Side-chain changes in a minibinder against FhuF

The target is the siderophore-iron reductase FhuF from Hyphomicrobiales.

Target sequence: MNPDVASEKPVIDHPAASKDVAGIVDFADILARKAGAKYVYCTGKFVLGAPDDTQVLGCRALTGEETFSGLVDRYALRYGDGDRRAVVSMWTMYYFSTLMIGAAVSWLELRRILPLCLDRLNLAVDASSGEPRAFVFSDWGREDEGASVHEAFHEVIREHAELLIDAIAAQSGVSRKLLWANAAGYLSWIVGEVGRLTDPALAVEGRALLDDPFWPDGWKNPMHGMIRRECGQGGETIDRRRVCCLRYALPGIAGCGMVCPLPQGRN

Starting binder sequence: DFFFFFFELKPEDLAAIERFLDNASDDDDSGDSEAAKIKRFARKGLRKLRQKLKDGTATQKERAKAKYLLNLLRYYNR

A model of the two together, with the target as the first chain:
């Protein structure tokens, strides 16, 4: 029972600065204070110090052709002669799963807005493979009980994902729609998990990031409609992606299963 | 069939599971604290999956469950 552990403090206590989180180096420890074990898979994903065996770079550097191309070349080695666009898509699935899950639990569970804009955030990649492993933060941001969900996600979506997706699409030929579908898939999943684990009203709030056709400022929502409900071959309901992630084009690994919009990707 | 990278069970995860199950003492988790209860739950669940993980017969859902249980042990043994 999520409400079985009540805080000793009022729910609407405006936090004193960062003092309540002083000395915490892994965001999972902040999450555990309120959410217990619900999100233990976030351990090691949002951190203040670089993990062992990683190379750290500013997220803004990923918009540079030389930097991103070098990471993709390294990452591609694990897939032999796989399609380079599929390699890029795969790399961004690690990136967006790590980014979106942490951002969403931070807001929906804690009302905390982390410093997630492209210019303030660092990425730790595996030193050998170049696989995204963690985001490295300078601080844990702030609590904000009064923000709307679109205000809370402005940094991660408008000042991070949009900029990065535009740059990756321009450099790699992978479509912006594919990249937004990768991000939308993980956001959709975690919003559902928060609703299931904590409170369905939080899922209703989080779904606006996927279901609203426009942001409050009129920006057309690129994640709108990217996950559709369909009937599977056995009659079951499937949340199917609108755009294929290209995973099926990589040698030696399974496709996306039934979420893939292409029959050949459902292996 | 849903693929999800947070629940990817890598070779080092399989090794860690074996270490937790070989090195764990029931005495380490004998208390009534929430952490002790969670660790007992996680080890019990991993023991049930151990043979399927070794045989490579675990389903994707079972592998995801194993990763979740391993993450519980990693977190609460810090």
């Amino acid at each position: 029972m999520n409400p079985d552990v009540a805080s000793e403090k009022p729910v609407i206590d405006h936090p004193a600065a960062s003092k309540d989180v002083a000395g915490i180096v892994d965001f999972a420890d902040i999450l555990a204070r309120k959410a217990g074990a619900k999100y233990v898979y976030c351990t090691g994903k949002f951190v203040l110090g670089a993990p062992d065996d990683t190379q750290v770079l500013g997220c803004r550097a990923l918009t540079g052709e030389e930097t991103f191309s070098g990471l993709v070349d390294r990452y591609a080695l694990r897939y032999g002669d796989g399609d380079r666009r599929a390699v890029v898509s795969m790399w961004t699935m690690y990136y967006f799963s790590t980014l979106m899950i942490g951002a969403a639990v931070s807001w929906l569970e804690l009302r905390r807005i982390l410093p997630l804009c492209l210019d303030r955030l660092n990425l730790a990649v595996d030193a050998s493979s170049g696989e995204p492993r963690a985001f490295v933060f300078s601080d844990w941001g702030r609590e904000d009980e009064g923000a709307s969900v679109h205000e809370a996600f402005h940094e991660v979506i408008r000042e991070h994902a949009e900029l990065l997706i535009d740059a990756i699409a321009a450099q790699s030929g992978v479509s912006r729609k594919l990249l937004w579908a990768n991000a939308a898939g993980y956001l959709s999943w975690i919003v559902g998990e928060v609703g299931r684990l904590t409170d369905p009203a939080l899922a209703v709030e989080g779904r606006a990031l996927l279901d609203d056709p426009f942001w409050p400022d009129g920006w057309k929502n690129p994640m709108h409609g990217m996950i559709r409900r369909e009937c599977g071959q056995g009659g079951e309901t499937i949340d199917r992606r609108r755009v294929c992630c290209l995973r099926y084009a990589l040698p030696g690994i399974a496709g996306c299963g039934m979420v893939c919009p292409l029959p050949q990707g459902r292996n | 069939d849903f693929f999800f990278f947070f629940f990817e069970l890598k070779p080092e995860d399989l090794a860690a599971i074996e270490r937790f199950l070989d090195n764990a003492s029931d005495d380490d988790d004998s208390g009534d604290s929430e952490a002790a209860k969670i660790k007992r739950f996680a080890r019990k669940g991993l023991r049930k999956l151990r043979q399927k993980l070794k045989d490579g017969t675990a389903t994707q859902k079972e592998r995801a469950k194993a990763k979740y249980l391993l993450n519980l042990l990693r977190y609460y043994n810090r």

All structures and effects on binding described here come from computed models of the complex, not from measurements.

Q: What does D1W, at the tip of the binder's N-terminal loop, do to the starting design?

A: Predicted binding stays about the same. D1 only grazes target M258, and the tryptophan only grazes target V259, so the large ring finds little to rest on. The starting design remains the current lead.

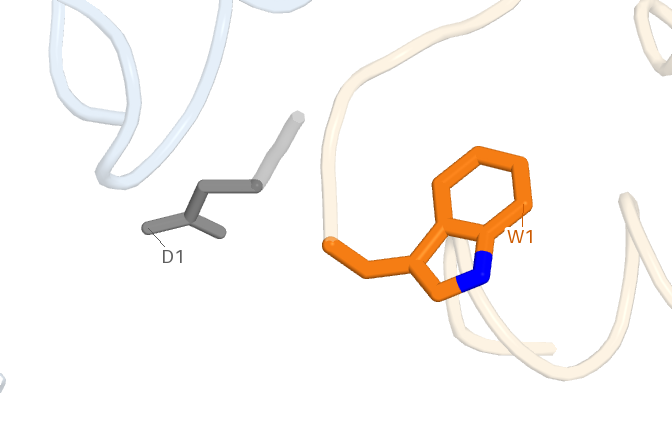
D1W, with the old side chain in gray and the new in orange; target residues, blue in close-ups, are too distant to appear here. Only one of the repeated predictions is pictured each time, with dashes for its possible hydrogen bonds; the text counts only contacts that most of the models share.

Q: How does E8W, further along that loop, compare with the current lead?

A: It is predicted to bind about equally well. E8 hydrogen-bonds to target Y94, whereas the tryptophan just brushes target R247 and A254. That hydrogen bond seems dispensable at this stage, but the change brings no advantage and is dropped.

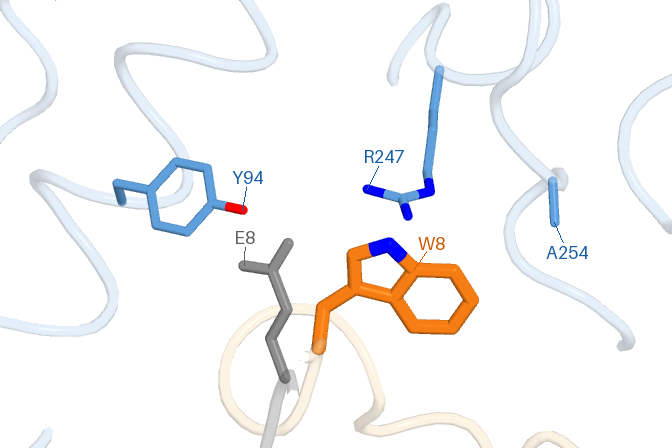
E8W with target Y94, R247 and A254.

Q: What happens when Y75H and Y76S are made together in the binder's fourth helix?

A: The pair is predicted to diminish binding. Y75 lies against target A28, D29, A32 and V40 and hydrogen-bonds to D29, while Y76 has only a glancing contact with target A37. The variant cannot be placed reliably on the target, so its contacts are unknown. Losing the well-seated Y75 is the likelier cause, though the changes are not tested separately. Both tyrosines stay.

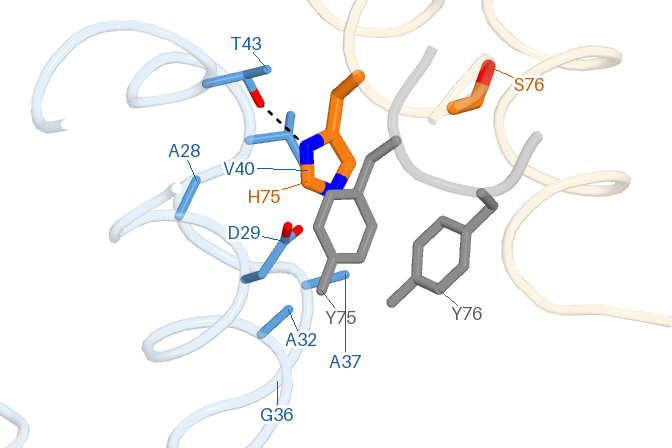
Y75H and Y76S with target A28, D29, A32, G36, A37, V40 and T43.

Q: What is the effect of F3Q in the binder's loop?

A: There is little predicted difference. F3 has no consistent partner in the current lead. The glutamine rests against target W189, and binder F2 picks up target M93 and R241, but the added contacts do not translate into an advantage. F3 is retained.

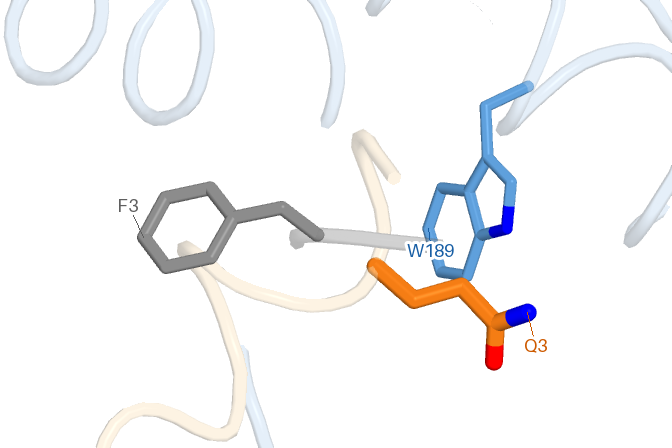
F3Q beside target W189.

Q: How does L72R in the fourth helix fare?

A: This variant is predicted to bind worse and is set aside. L72 sits against target V40, and with arginine the model settles on no dependable arrangement. A flexible, charged side chain is probably a poor partner for this nonpolar spot.

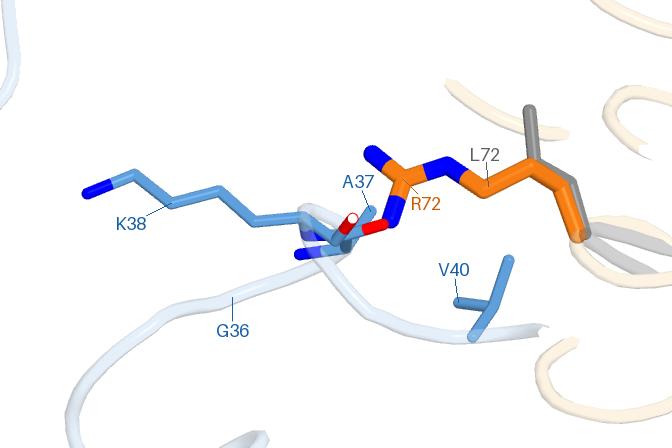
L72R laid onto the earlier pose, with target G36, A37, K38 and V40.

Q: What comes of combining the loop changes D1F and E8D?

A: Predicted binding is essentially unchanged. The phenylalanine skims target W189 where the aspartate skims target M258, and the shorter D8 preserves the hydrogen bond to target Y94. Elsewhere, binder Y68 loses its contact with target V40. Neither change is carried forward.

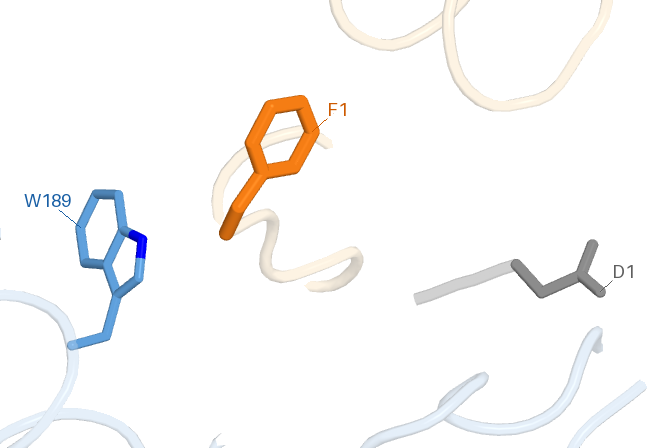
D1F with target W189.

Q: What does F2Y, which adds a hydroxyl to a ring in the loop, do?

A: It leaves predicted binding about where it is. F2 leans on target W189, while the tyrosine reaches target G185, Y186, W189 and R241 and hydrogen-bonds to R241. The contacts do not explain why this fuller set brings no gain. The current lead keeps F2.

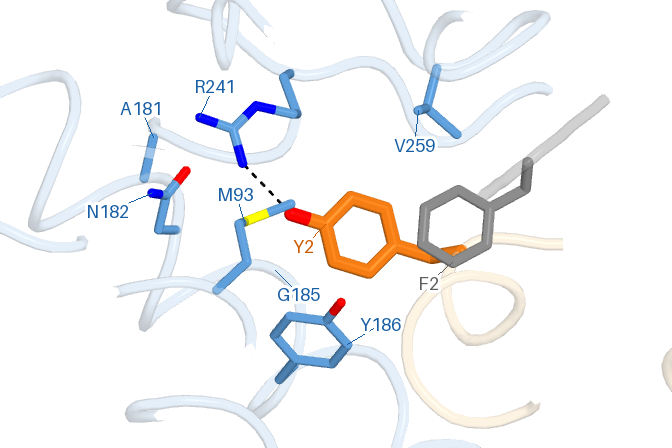
F2Y among target residues including G185, Y186 and R241.

Q: And F4I, in the same loop?

A: The variant is predicted to bind much like the current lead. Neither side chain holds a steady contact with the target, which probably explains why trading a ring for a branched chain matters little here. F4 stays.

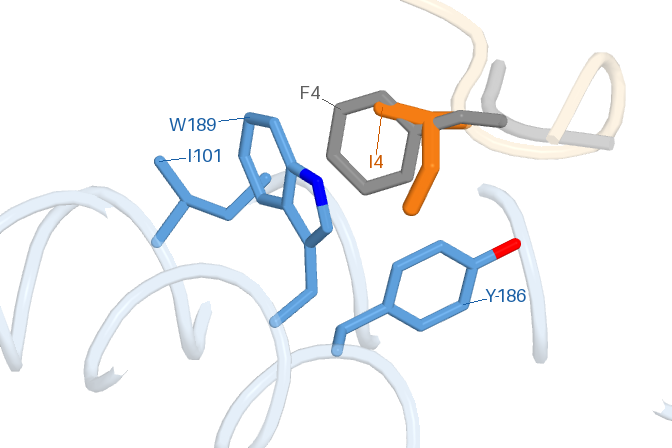
F4I with target I101, Y186 and W189.

Q: What follows from N71S in the fourth helix?

A: The change is predicted to boost binding. N71 touches target V40 and Y41, whereas the serine touches only V40, so added contact is not the explanation. A smaller polar side chain may let the binder helix sit more comfortably against the target helix. This variant becomes the current lead.

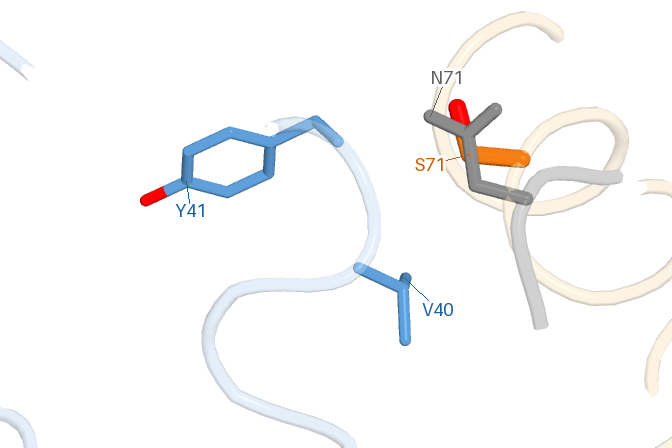
N71S next to target V40 and Y41.

Q: With S71 in place, how does the loop change F7L compare?

A: Predicted binding holds about level. F7 spans target Y41 and W189, and leucine keeps only Y41. Binder F6 also loses target K45, while binder E8 gains a salt bridge to target R247. These shifts may offset one another, and F7 is kept.

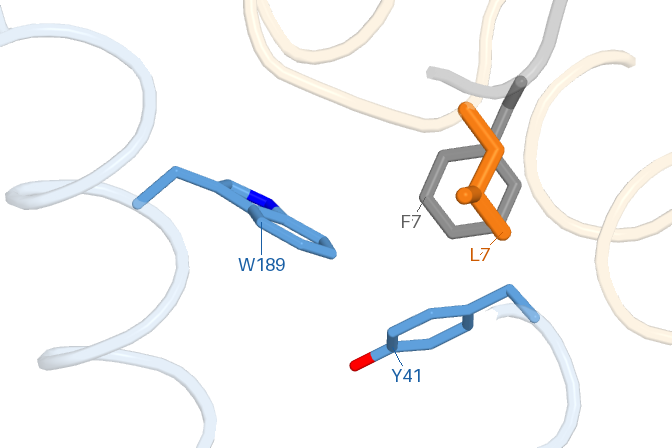
F7L with target Y41 and W189.

Q: What happens with L72Y in the fourth helix?

A: This variant is predicted to bind better. Tyrosine keeps the leucine's contact with target V40, lies against target A37 and hydrogen-bonds to the A37 backbone. The binder also shifts, so that its E8 forms a salt bridge with target R78 and its F5 leaves target Y186.

Unlike arginine at this position, tyrosine offers an uncharged ring for the nonpolar patch along with a hydroxyl for the backbone, which plausibly accounts for the difference. L72Y joins N71S in the current lead.

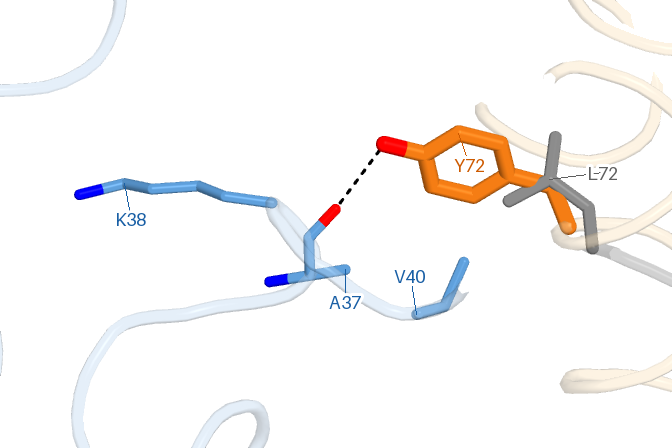
L72Y with target A37, K38 and V40.

Q: What is the effect of K44R in the binder's third helix?

A: It makes no clear difference to predicted binding. Neither basic side chain engages the target consistently. Contacts appear elsewhere, between binder F4 and target R247 and between binder Q60 and target A254, without evident benefit. K44 remains.

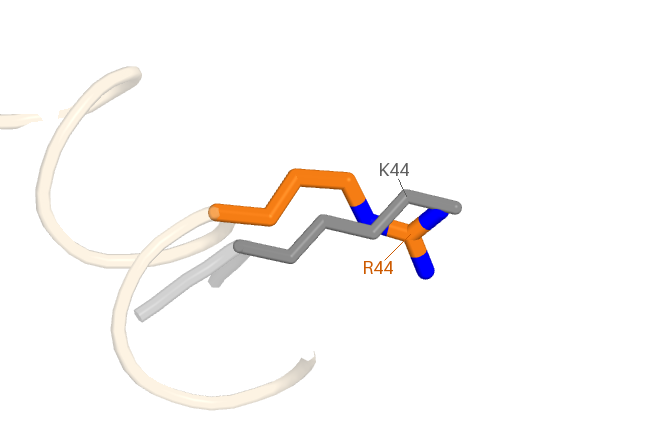
K44R, with no target residue near enough to be drawn.

Q: How do F5P in the loop and F41W in the third helix perform together?

A: They are predicted to boost binding. F5 contacts target M90, M93, Y94 and R247, whereas the proline sits against target Y94, S97 and Y186. Binder F3 moves from target W189 onto M90, M93 and Y94, taking over much of the surface F5 covered. Binder F2 loses a backbone hydrogen bond to target Y186, and binder Y76 comes away from target A37.

Proline restricts the backbone and may favor this new loop arrangement. Binder position 41 has no stable target contact with either ring, but an indirect effect is possible, so neither change can take sole credit. Both enter the current lead.

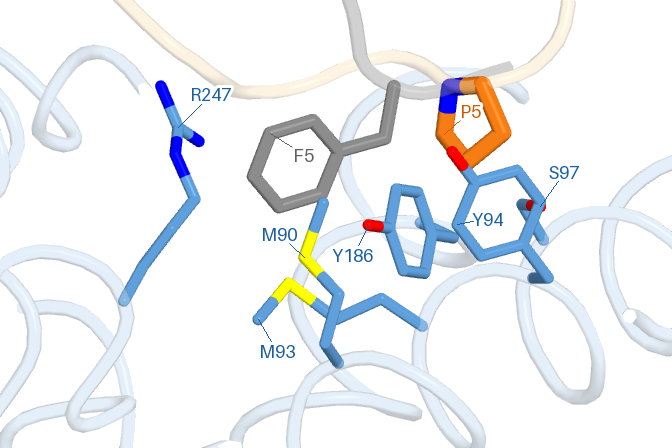
F5P with target M90, M93, Y94, S97, Y186 and R247.

Q: What does Q60F in the fourth helix do?

A: Predicted binding hardly moves. Glutamine and phenylalanine alike only brush target R247, suggesting that the position is too peripheral for a ring to help. The change is not adopted.

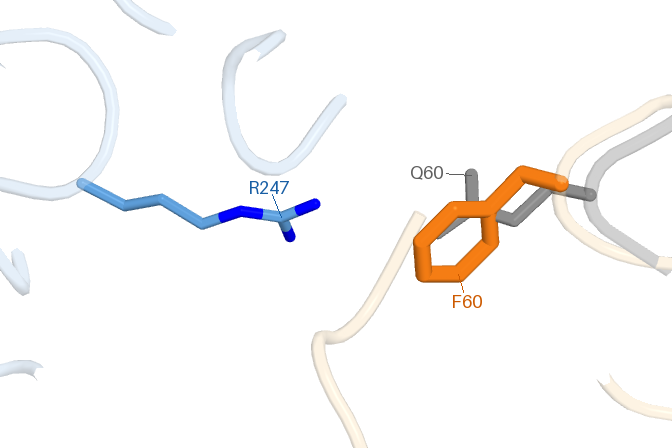
Q60F near target R247.

Q: How does K10Y in the binder's loop fare?

A: It is predicted to diminish binding. K10 forms a salt bridge with target E131. The tyrosine hydrogen-bonds to target E131 and R133 and lies against R133, but it cannot supply the positive charge. Binder K65 gains a contact with target V5, while binder Y75 loses its hydrogen bond to target D29. The lost charge pair, perhaps together with that hydrogen bond, seems to outweigh the additions. K10 stays.

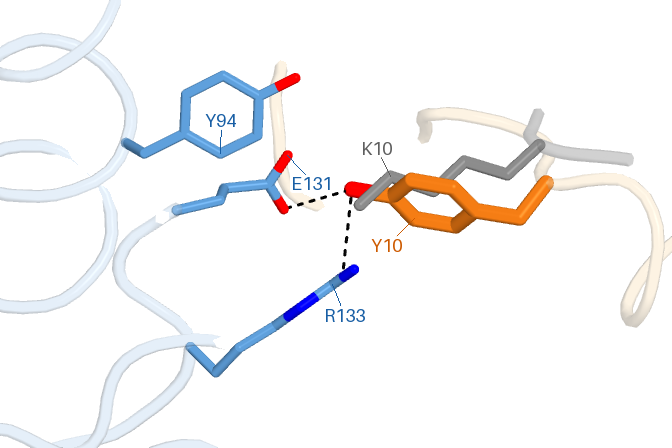
K10Y with target Y94, E131 and R133.

The best design overall carries F5P, F41W, N71S and L72Y. It is predicted to bind far better than the starting design, and its interface is modelled with confidence.

Final sequence: DFFFPFFELKPEDLAAIERFLDNASDDDDSGDSEAAKIKRWARKGLRKLRQKLKDGTATQKERAKAKYLLSYLRYYNR

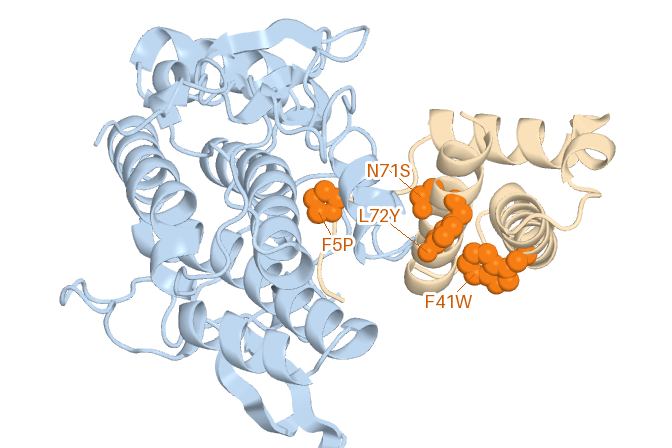
The final complex, with the target in pale blue, the binder in pale orange and the side chains that differ from the start as orange spheres.

The predictions favor a binder that meets FhuF with both a nonpolar loop and a helix. In the loop, F2 lies on target G185 and Y186, and F3 on target M90, M93, Y94 and R247. Binder F4 covers target I101 and W189, F6 reaches target Y41, C42, K45, S97, T98 and I101, and F7 bridges target Y41 and W189. Among these rings, a proline at binder position 5 is favored, at least alongside W41. Charged residues flank this stretch: binder K10 pairs with target E131, and binder E8 with target R78, although position 8 tolerates substitution in the starting design.

In the fourth helix, the models favor a small serine at 71 against target V40 and Y41, and a tyrosine at 72 that covers V40 and bonds to the target A37 backbone. They also favor keeping Y75, which lies on target D29, A32 and V40. Binder Y68 adds a contact with target Y41, and the binder's terminal R78 pairs with target D29.

The predictions argue against arginine at 72, replacing Y75 and Y76 together with smaller polar residues, and trading the charge of K10 for tyrosine. They show no gain from aromatic rings at the peripheral binder positions 1 and 60, and extra contacts alone are no assurance of better predicted binding.